Biochemist: One side chain stands out at this site: a methionine, second to last in the target chain, oily and able to take a partner on its surface. The target is an Apple domain-containing protein from Friedmanniomyces endolithicus, and the binder is a nanobody. Both are numbered sequentially along the chains shown.

Target sequence: MSPATATTTGGLLLNYTAAVPTSVSTVALDCPDQDQKIYTTGHNQTFVLSCYRGLQGGDFATIVAYSYADCIEACSSYNSWTGNKTGCSGIQFTNTMGATYKDYQGNCWMKNLGYSGKHGEEGGIAATLGLNSMV

Starting nanobody: QVQLVESGGGLVQAGGSLRLSCAASGFTSDIGSYWWYRQAPGKEREWVAAIGVRDGDTWYADSVKGRFTISRDNAKNTVYLQMNSLKPEDTAVYYCNVLRVLSSDRAKYYWGQGTQVTVSA

In silico complex, binder last:
Amino acid sequence: MSPATATTTGGLLLNYTAAVPTSVSTVALDCPDQDQKIYTTGHNQTFVLSCYRGLQGGDFATIVAYSYADCIEACSSYNSWTGNKTGCSGIQFTNTMGATYKDYQGNCWMKNLGYSGKHGEEGGIAATLGLNSMV
Amino acid sequence: QVQLVESGGGLVQAGGSLRLSCAASGFTSDIGSYWWYRQAPGKEREWVAAIGVRDGDTWYADSVKGRFTISRDNAKNTVYLQMNSLKPEDTAVYYCNVLRVLSSDRAKYYWGQGTQVTVSA
Repeated sequence: MSPATATTTGGLLLNYTAAVPTSVSTVALDCPDQDQKIYTTGHNQTFVLSCYRGLQGGDFATIVAYSYADCIEACSSYNSWTGNKTGCSGIQFTNTMGATYKDYQGNCWMKNLGYSGKHGEEGGIAATLGLNSMV
Repeated sequence: QVQLVESGGGLVQAGGSLRLSCAASGFTSDIGSYWWYRQAPGKEREWVAAIGVRDGDTWYADSVKGRFTISRDNAKNTVYLQMNSLKPEDTAVYYCNVLRVLSSDRAKYYWGQGTQVTVSA
């Protein structure tokens, strides 16, 4: 099922109404196979994936993402846009979109370095910035 | 078999200093970064400092900037946390955390068992 269609004018989306995630029941988590995998973003930042985990605290933004990769790319894009390489240092993503959106306005939490740790999250995946010293 | 062992904790008066060490045995030249976390009784674990092995870059939580210094000795696979101007609110169990690069596309965090730091008024 696709997101709601938007009207465009000159390349800009006008009167855009995003689909409420309740119509998208599941998205791929690719766990446990993604556990411990290094994800390299389009901005050449590396994140370490942790299956069935969330990150406690450190929230500065919540968005809707239809994949954990898009959640991580949003975090990395924030860093590129702001010029702060560690401004977004982690994400928590859940694949339970409809219920999560109702409560939190998104299923992708972007975290600064103030996140305090990881917790169990059955439908979740966390990604944490590996810092500049990874391969 | 890999192992992380923290040491250097203890009881110190406010304003004093301690130096924590974390020895990473069984690792080869595959450590990417060292991290320090702490957990006070009844609170969530919080990040304190980090250092990247390749570039030597350091990062600190706002609550410890200017007071704590993270450093490493790559020959010994050991990370240090020099803690100066200690305050009672620094009282916690301090944990070493190591990011190990397992291959070109895999990495894993390893945790130590912790060392107690107690700062008396």

What does the nanobody set against that methionine, M134?

Structural biologist: Mainly L99 in CDR3, which also packs on the target's V48 and G130. Around it, W35 and W59 cover the target's L131, while D105 and A107 pair backbone to backbone with the target's I38 and Q36. The structures and the outcomes alike are computed, not measured, so every binding effect here is a prediction.

Biochemist: Start in CDR1, with the small change G32A. What does a single methyl group do?

Structural biologist: Predicted binding is unchanged, so the start remains the best design so far. G32 only grazes the target's S133, whereas A32 packs on M134. A methyl group probably adds too little surface to matter.

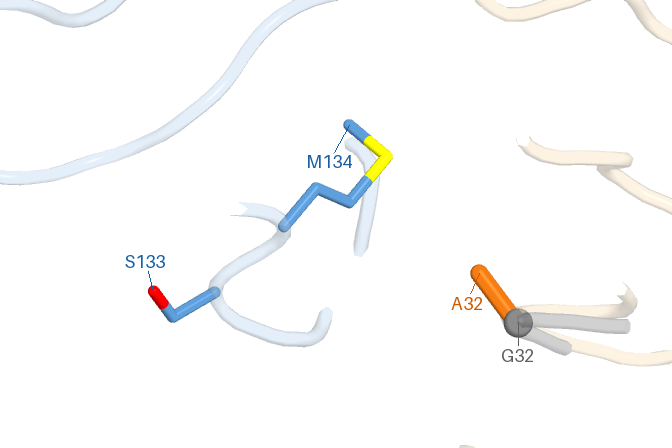
G32A, with the old side chain in gray, the new one in orange and the target's S133 and M134 in blue. Dashes in these pictures mark polar contacts in a single prediction; the description keeps to bonds found in a majority of the models.

Biochemist: Now CDR3, with L99G. How does the mutant fare?

Structural biologist: Predicted binding is strongly reduced, and the change is dropped. L99 packs on the target's V48, G130 and M134; with G99 the model finds no dependable placement. Glycine has no side chain to fill that greasy spot, which is the likely reason.

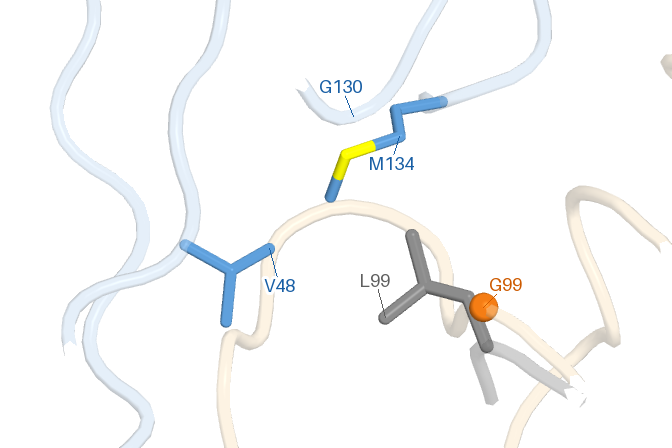
L99G laid onto the earlier design's pose, with the target's V48, G130 and M134.

Biochemist: W59T swaps a large aromatic in CDR2 for a small polar residue. What happens?

Structural biologist: Predicted binding is unchanged, and the change is not carried forward. W59 packs on the target's T86 and L131, while T59 has only a slight touch on T86. The contacts would suggest a loss, so they don't explain this result.

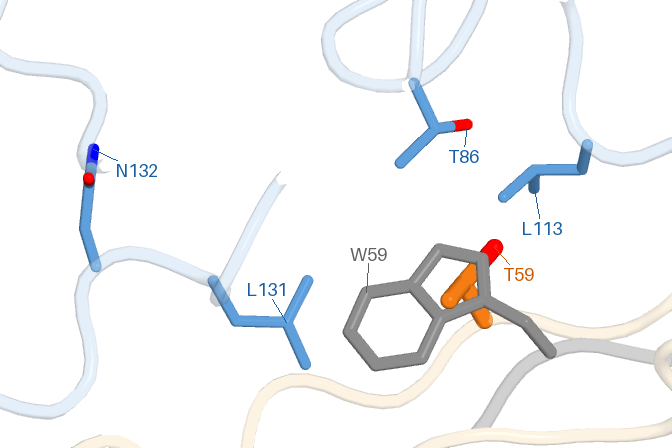
W59T beside the target's T86, L113, L131 and N132.

Biochemist: Back to position 32, this time with the largest side chain: G32W.

Structural biologist: Predicted binding is improved, and this mutant becomes the best design so far. W32 packs on the target's I38, T46, N132, S133 and M134, and its side chain hydrogen-bonds to the backbone of N132. S33 gains a hydrogen bond to the backbone of G130, though L99 gives up M134. A broad aromatic surface, far larger than alanine's, plausibly accounts for the gain.

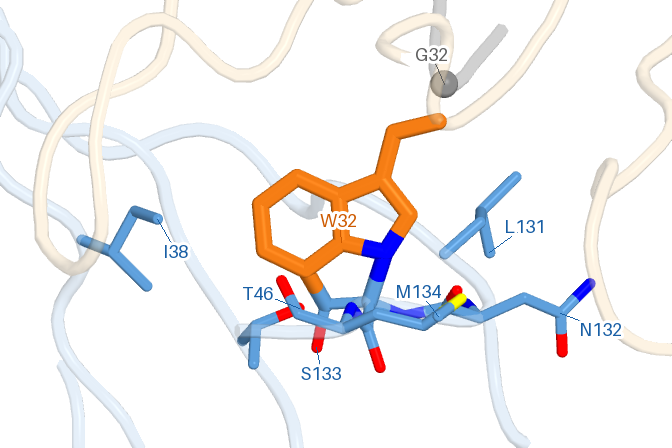
G32W beside the target's I38, T46, L131, N132, S133 and M134.

Biochemist: With W32 kept, what does D55H do in CDR2?

Structural biologist: Predicted binding is unchanged, so D55 stays. D55 merely brushes the target's N132, and H55 makes no lasting contact at all. Nearby, D57 loses its salt bridge with the target's K85, apparently at little cost.

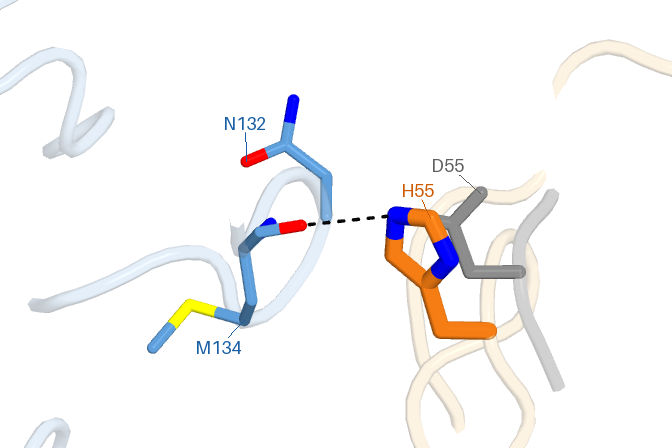
D55H beside the target's N132 and M134.

Biochemist: Next, four changes at once: W32P/S33G in CDR1 with D105T/Y109N in CDR3.

Structural biologist: Predicted binding is strongly reduced, and the mutant is set aside. Before, W32 covers several target residues, S33 bonds to the backbone of G130, D105 pairs with I38 through its backbone, and Y109 packs on V48 and T128 and bonds to T128 and the backbone of L129. Afterwards, no trustworthy arrangement emerges. Losing two aromatics probably hurts, but the four changes can't be separated.

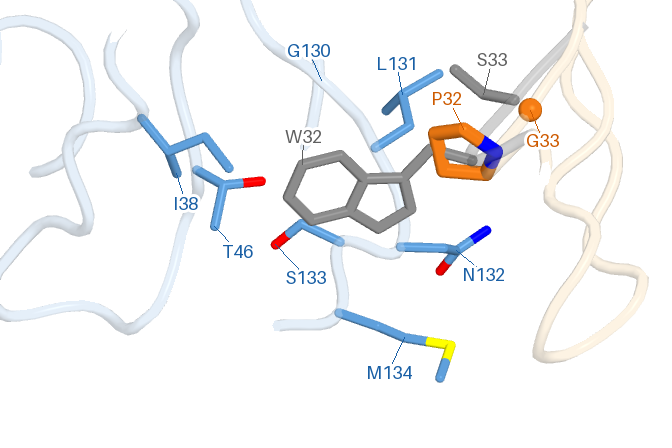
W32P and S33G laid onto the earlier design's pose, with the target's I38, T46, G130, L131, N132, S133 and M134.

Biochemist: Consider D55H/D57Y in CDR2 together with V101R in CDR3.

Structural biologist: Predicted binding is greatly improved, and this is the new best design so far. H55 now bonds to the backbone of the target's L131 and packs on S133 and M134. Y57 trades the salt bridge with K85 for packing on M134. R101 just touches I38, where V101 just touched M134. Aromatic rings probably suit this oily edge better than acids do. Since D55H alone changes nothing, the gain needs D57Y, V101R or the combination.

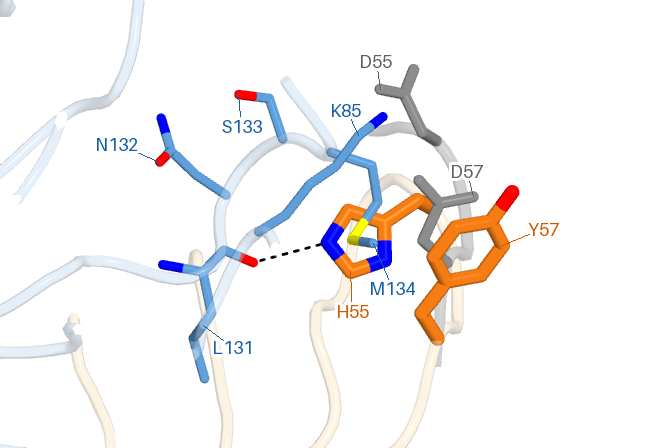
D55H and D57Y beside the target's K85, L131, N132, S133 and M134.

Biochemist: R54K, also in CDR2, exchanges one positive charge for another. Its effect?

Structural biologist: Predicted binding is unchanged, and R54 stays for now. Either side chain makes only a marginal contact with the target's N132. Charge is conserved, and there is little contact to lose.

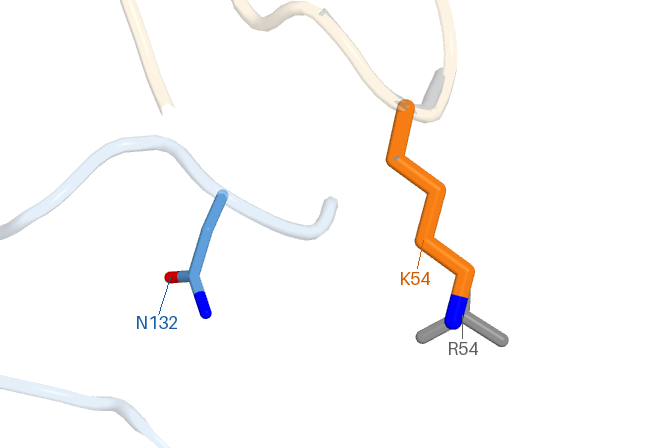
R54K beside the target's N132.

Biochemist: What about Y57R in CDR2 with L99F/R101K in CDR3?

Structural biologist: Predicted binding is strongly reduced, so none of the three is kept. Y57 packs on the target's M134, but R57 only skims V135. F99 still packs on V48 and G130, and K101 touches I38 as lightly as R101 did. Y109 also shifts from V48 towards T128. Putting a charge where an aromatic met M134 is a likely part of the problem, though the changes came together.

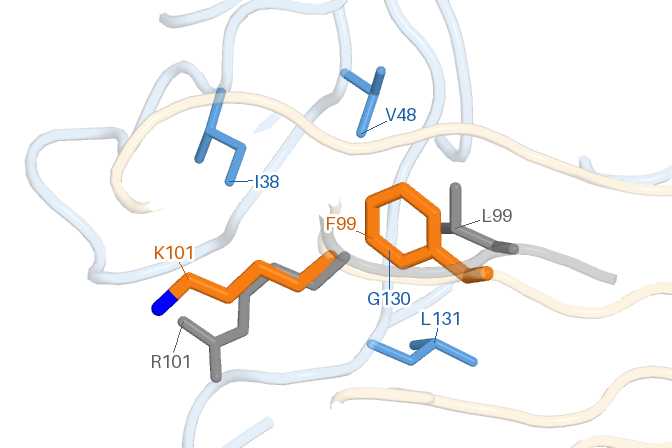
L99F and R101K beside the target's I38, V48, G130 and L131.

Biochemist: L102I only reshapes an oily side chain in CDR3. Does that register?

Structural biologist: No: predicted binding is unchanged, and L102 stays. Leucine and isoleucine each make the same faint contact with the target's Q36, in keeping with their equal size and similar greasiness.

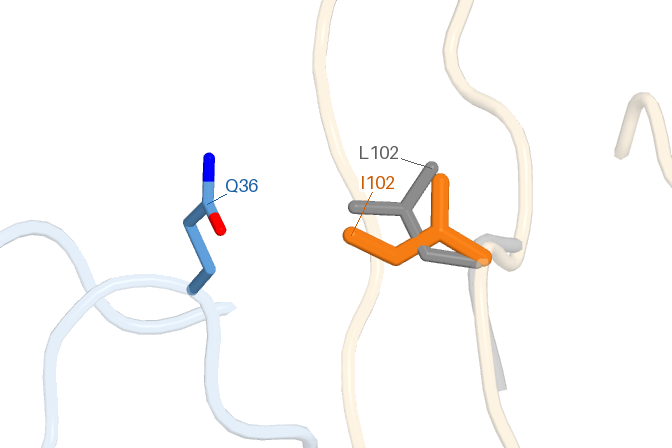
L102I beside the target's Q36.

Biochemist: Now Y34M in CDR1, I51L/R54K in CDR2 and L102I in CDR3, all together.

Structural biologist: Predicted binding is improved, and all four changes are carried forward in the new best design so far. The listed contacts don't explain why. Positions 34 and 51 have no steady contact with the target before or after, and 54 and 102 keep their faint ones. R54K and L102I each did nothing alone in earlier backgrounds, so the gain may lie in Y34M, I51L or the combination.

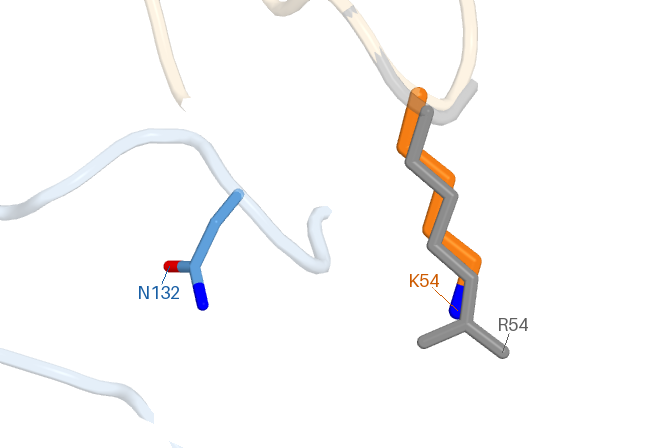
R54K beside the target's N132.

Biochemist: S33T in CDR1, A50N in CDR2 and Y109T in CDR3 come next. What is their joint effect?

Structural biologist: Predicted binding is strongly reduced, and the mutant is dropped. S33 bonds to the backbone of the target's G130 and packs on L131; A50 lies close to L131; Y109 packs on V48 and K118 and bonds to T128. The changed version yields no reliable pose. Threonine lacks tyrosine's ring, which may contribute, but no single change can be blamed.

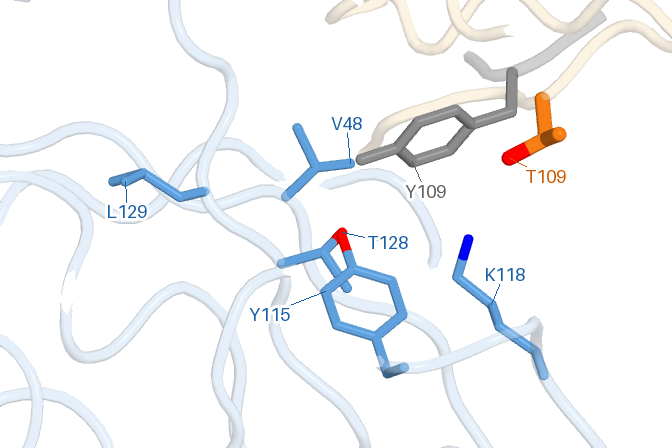
Y109T laid onto the earlier design's pose, with the target's V48, Y115, K118, T128 and L129.

Biochemist: Then take position 33 by itself: S33Q, still polar but longer.

Structural biologist: Predicted binding is strongly reduced, and S33 stays. Q33 does find contacts, packing on the target's G130 and L131 and bonding to the backbone of L131 instead of G130. Yet Y37 loses S116, H55 loses S133 and Y57 loses M134. The longer side chain probably crowds a snug spot and disturbs its neighbours.

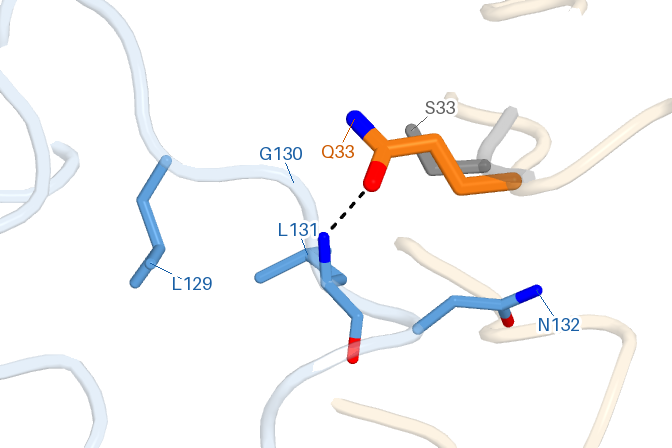
S33Q beside the target's L129, G130, L131 and N132.

Biochemist: And S33Y with Y57F and R101Y, which puts aromatics at all three positions?

Structural biologist: Predicted binding is strongly reduced, and the best design so far stands. It has S33 bonded to the backbone of G130, Y57 packed on M134 and V135, and R101 packed on I38. With the changes, the model can't place the binder with confidence. Bulk at position 33 is a reasonable suspect given S33Q, but the other two aren't cleared.

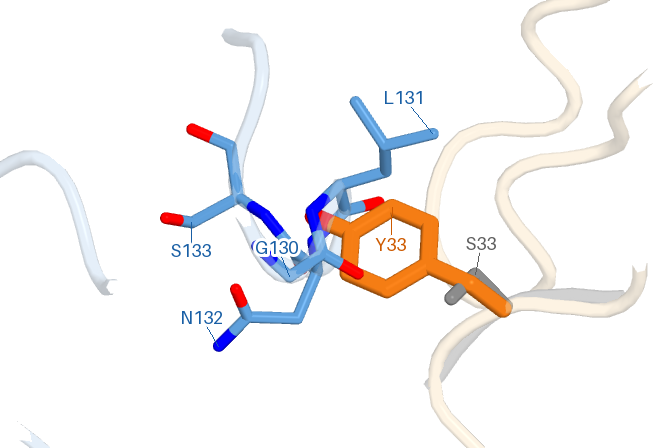
S33Y laid onto the earlier design's pose, with the target's G130, L131, N132 and S133.

Biochemist: W32G/S33A in CDR1 with H55D/Y57D in CDR2: how does that set do?

Structural biologist: Predicted binding is strongly reduced, so all four are rejected. W32's packing on the target's I38, T46 and N132 shrinks to a light touch on S133 and M134. A33 still packs on L131 but loses the bond to G130. D55 merely nears K85, and D57 regains its salt bridge there while giving up M134 and V135. One salt bridge apparently can't repay so much lost contact.

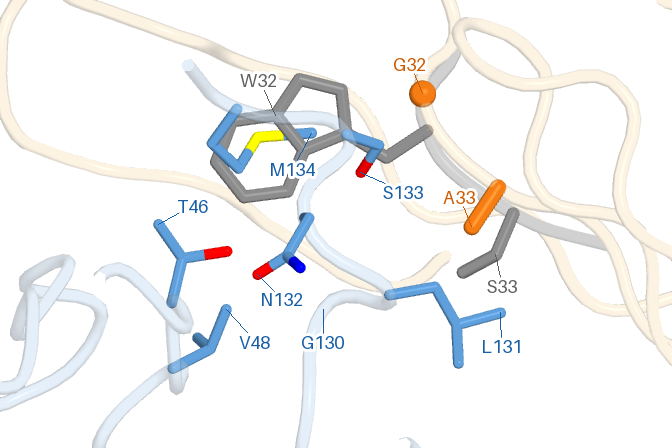
W32G and S33A beside the target's T46, V48, G130, L131, N132, S133 and M134.

Biochemist: Finally, CDR3 alone: D105E/R106K/A107M/Y109R.

Structural biologist: Predicted binding is strongly reduced, and none is kept. D105 and A107 pair through their backbones with the target's I38 and Q36. R106 bonds to the backbone of D33 and D35, despite sitting near the like-charged K37, and Y109 packs on V48 and K118. No credible pose survives the changes. A larger residue at 107 and a charge at 109, near K118, may both hurt, but they aren't tested apart.

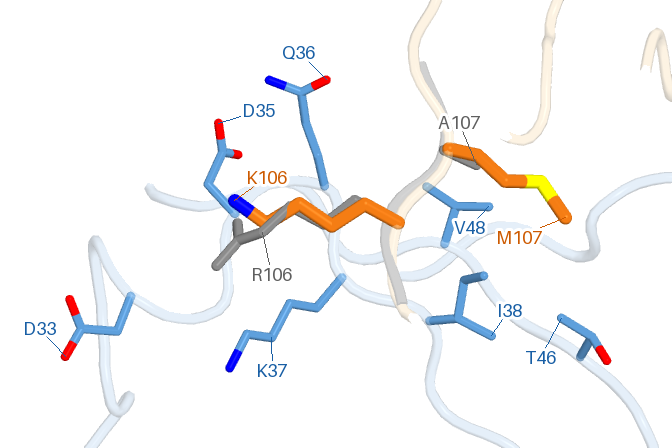
R106K and A107M beside the target's D33, D35, Q36, K37, I38, T46 and V48.

Biochemist: So which design ends up on top?

Structural biologist: The one carrying Y34M/I51L/R54K/L102I on top of G32W and D55H/D57Y/V101R. Its predicted binding is greatly improved over the start.

Final nanobody: QVQLVESGGGLVQAGGSLRLSCAASGFTSDIWSMWWYRQAPGKEREWVAALGVKHGYTWYADSVKGRFTISRDNAKNTVYLQMNSLKPEDTAVYYCNVLRRISSDRAKYYWGQGTQVTVSA

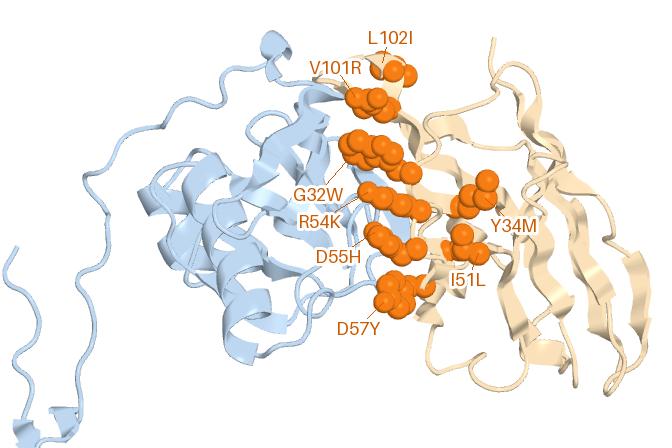
The whole final complex, target in pale blue and binder in pale orange, with the side chains that differ from the start as orange spheres.

Biochemist: What does this target want from a binder, then?

Structural biologist: The predictions favor a large aromatic at 32, lying over the target's I38, T46 and N132; alanine there adds nothing. They favor a small serine at 33, bonded to the backbone of G130, and glutamine is clearly too much. L99 should stay oily against V48 and G130, since glycine fails on its own.

Biochemist: And the less certain positions?

Structural biologist: H55 and Y57 together suit the S133 to V135 end, though their gain came alongside V101R. Acids or arginine at 57 appear only in mutants that do worse or in the weaker early designs. In CDR3, keeping D105, R106, A107 and Y109 is the cautious choice, because changes there failed only in groups. Positions 54 and 102 tolerate close substitutes, and W59T cost nothing in the starting design. The main things to avoid are bulk at 33, an emptied 99, and trading the oily contacts around M134 for a salt bridge with K85.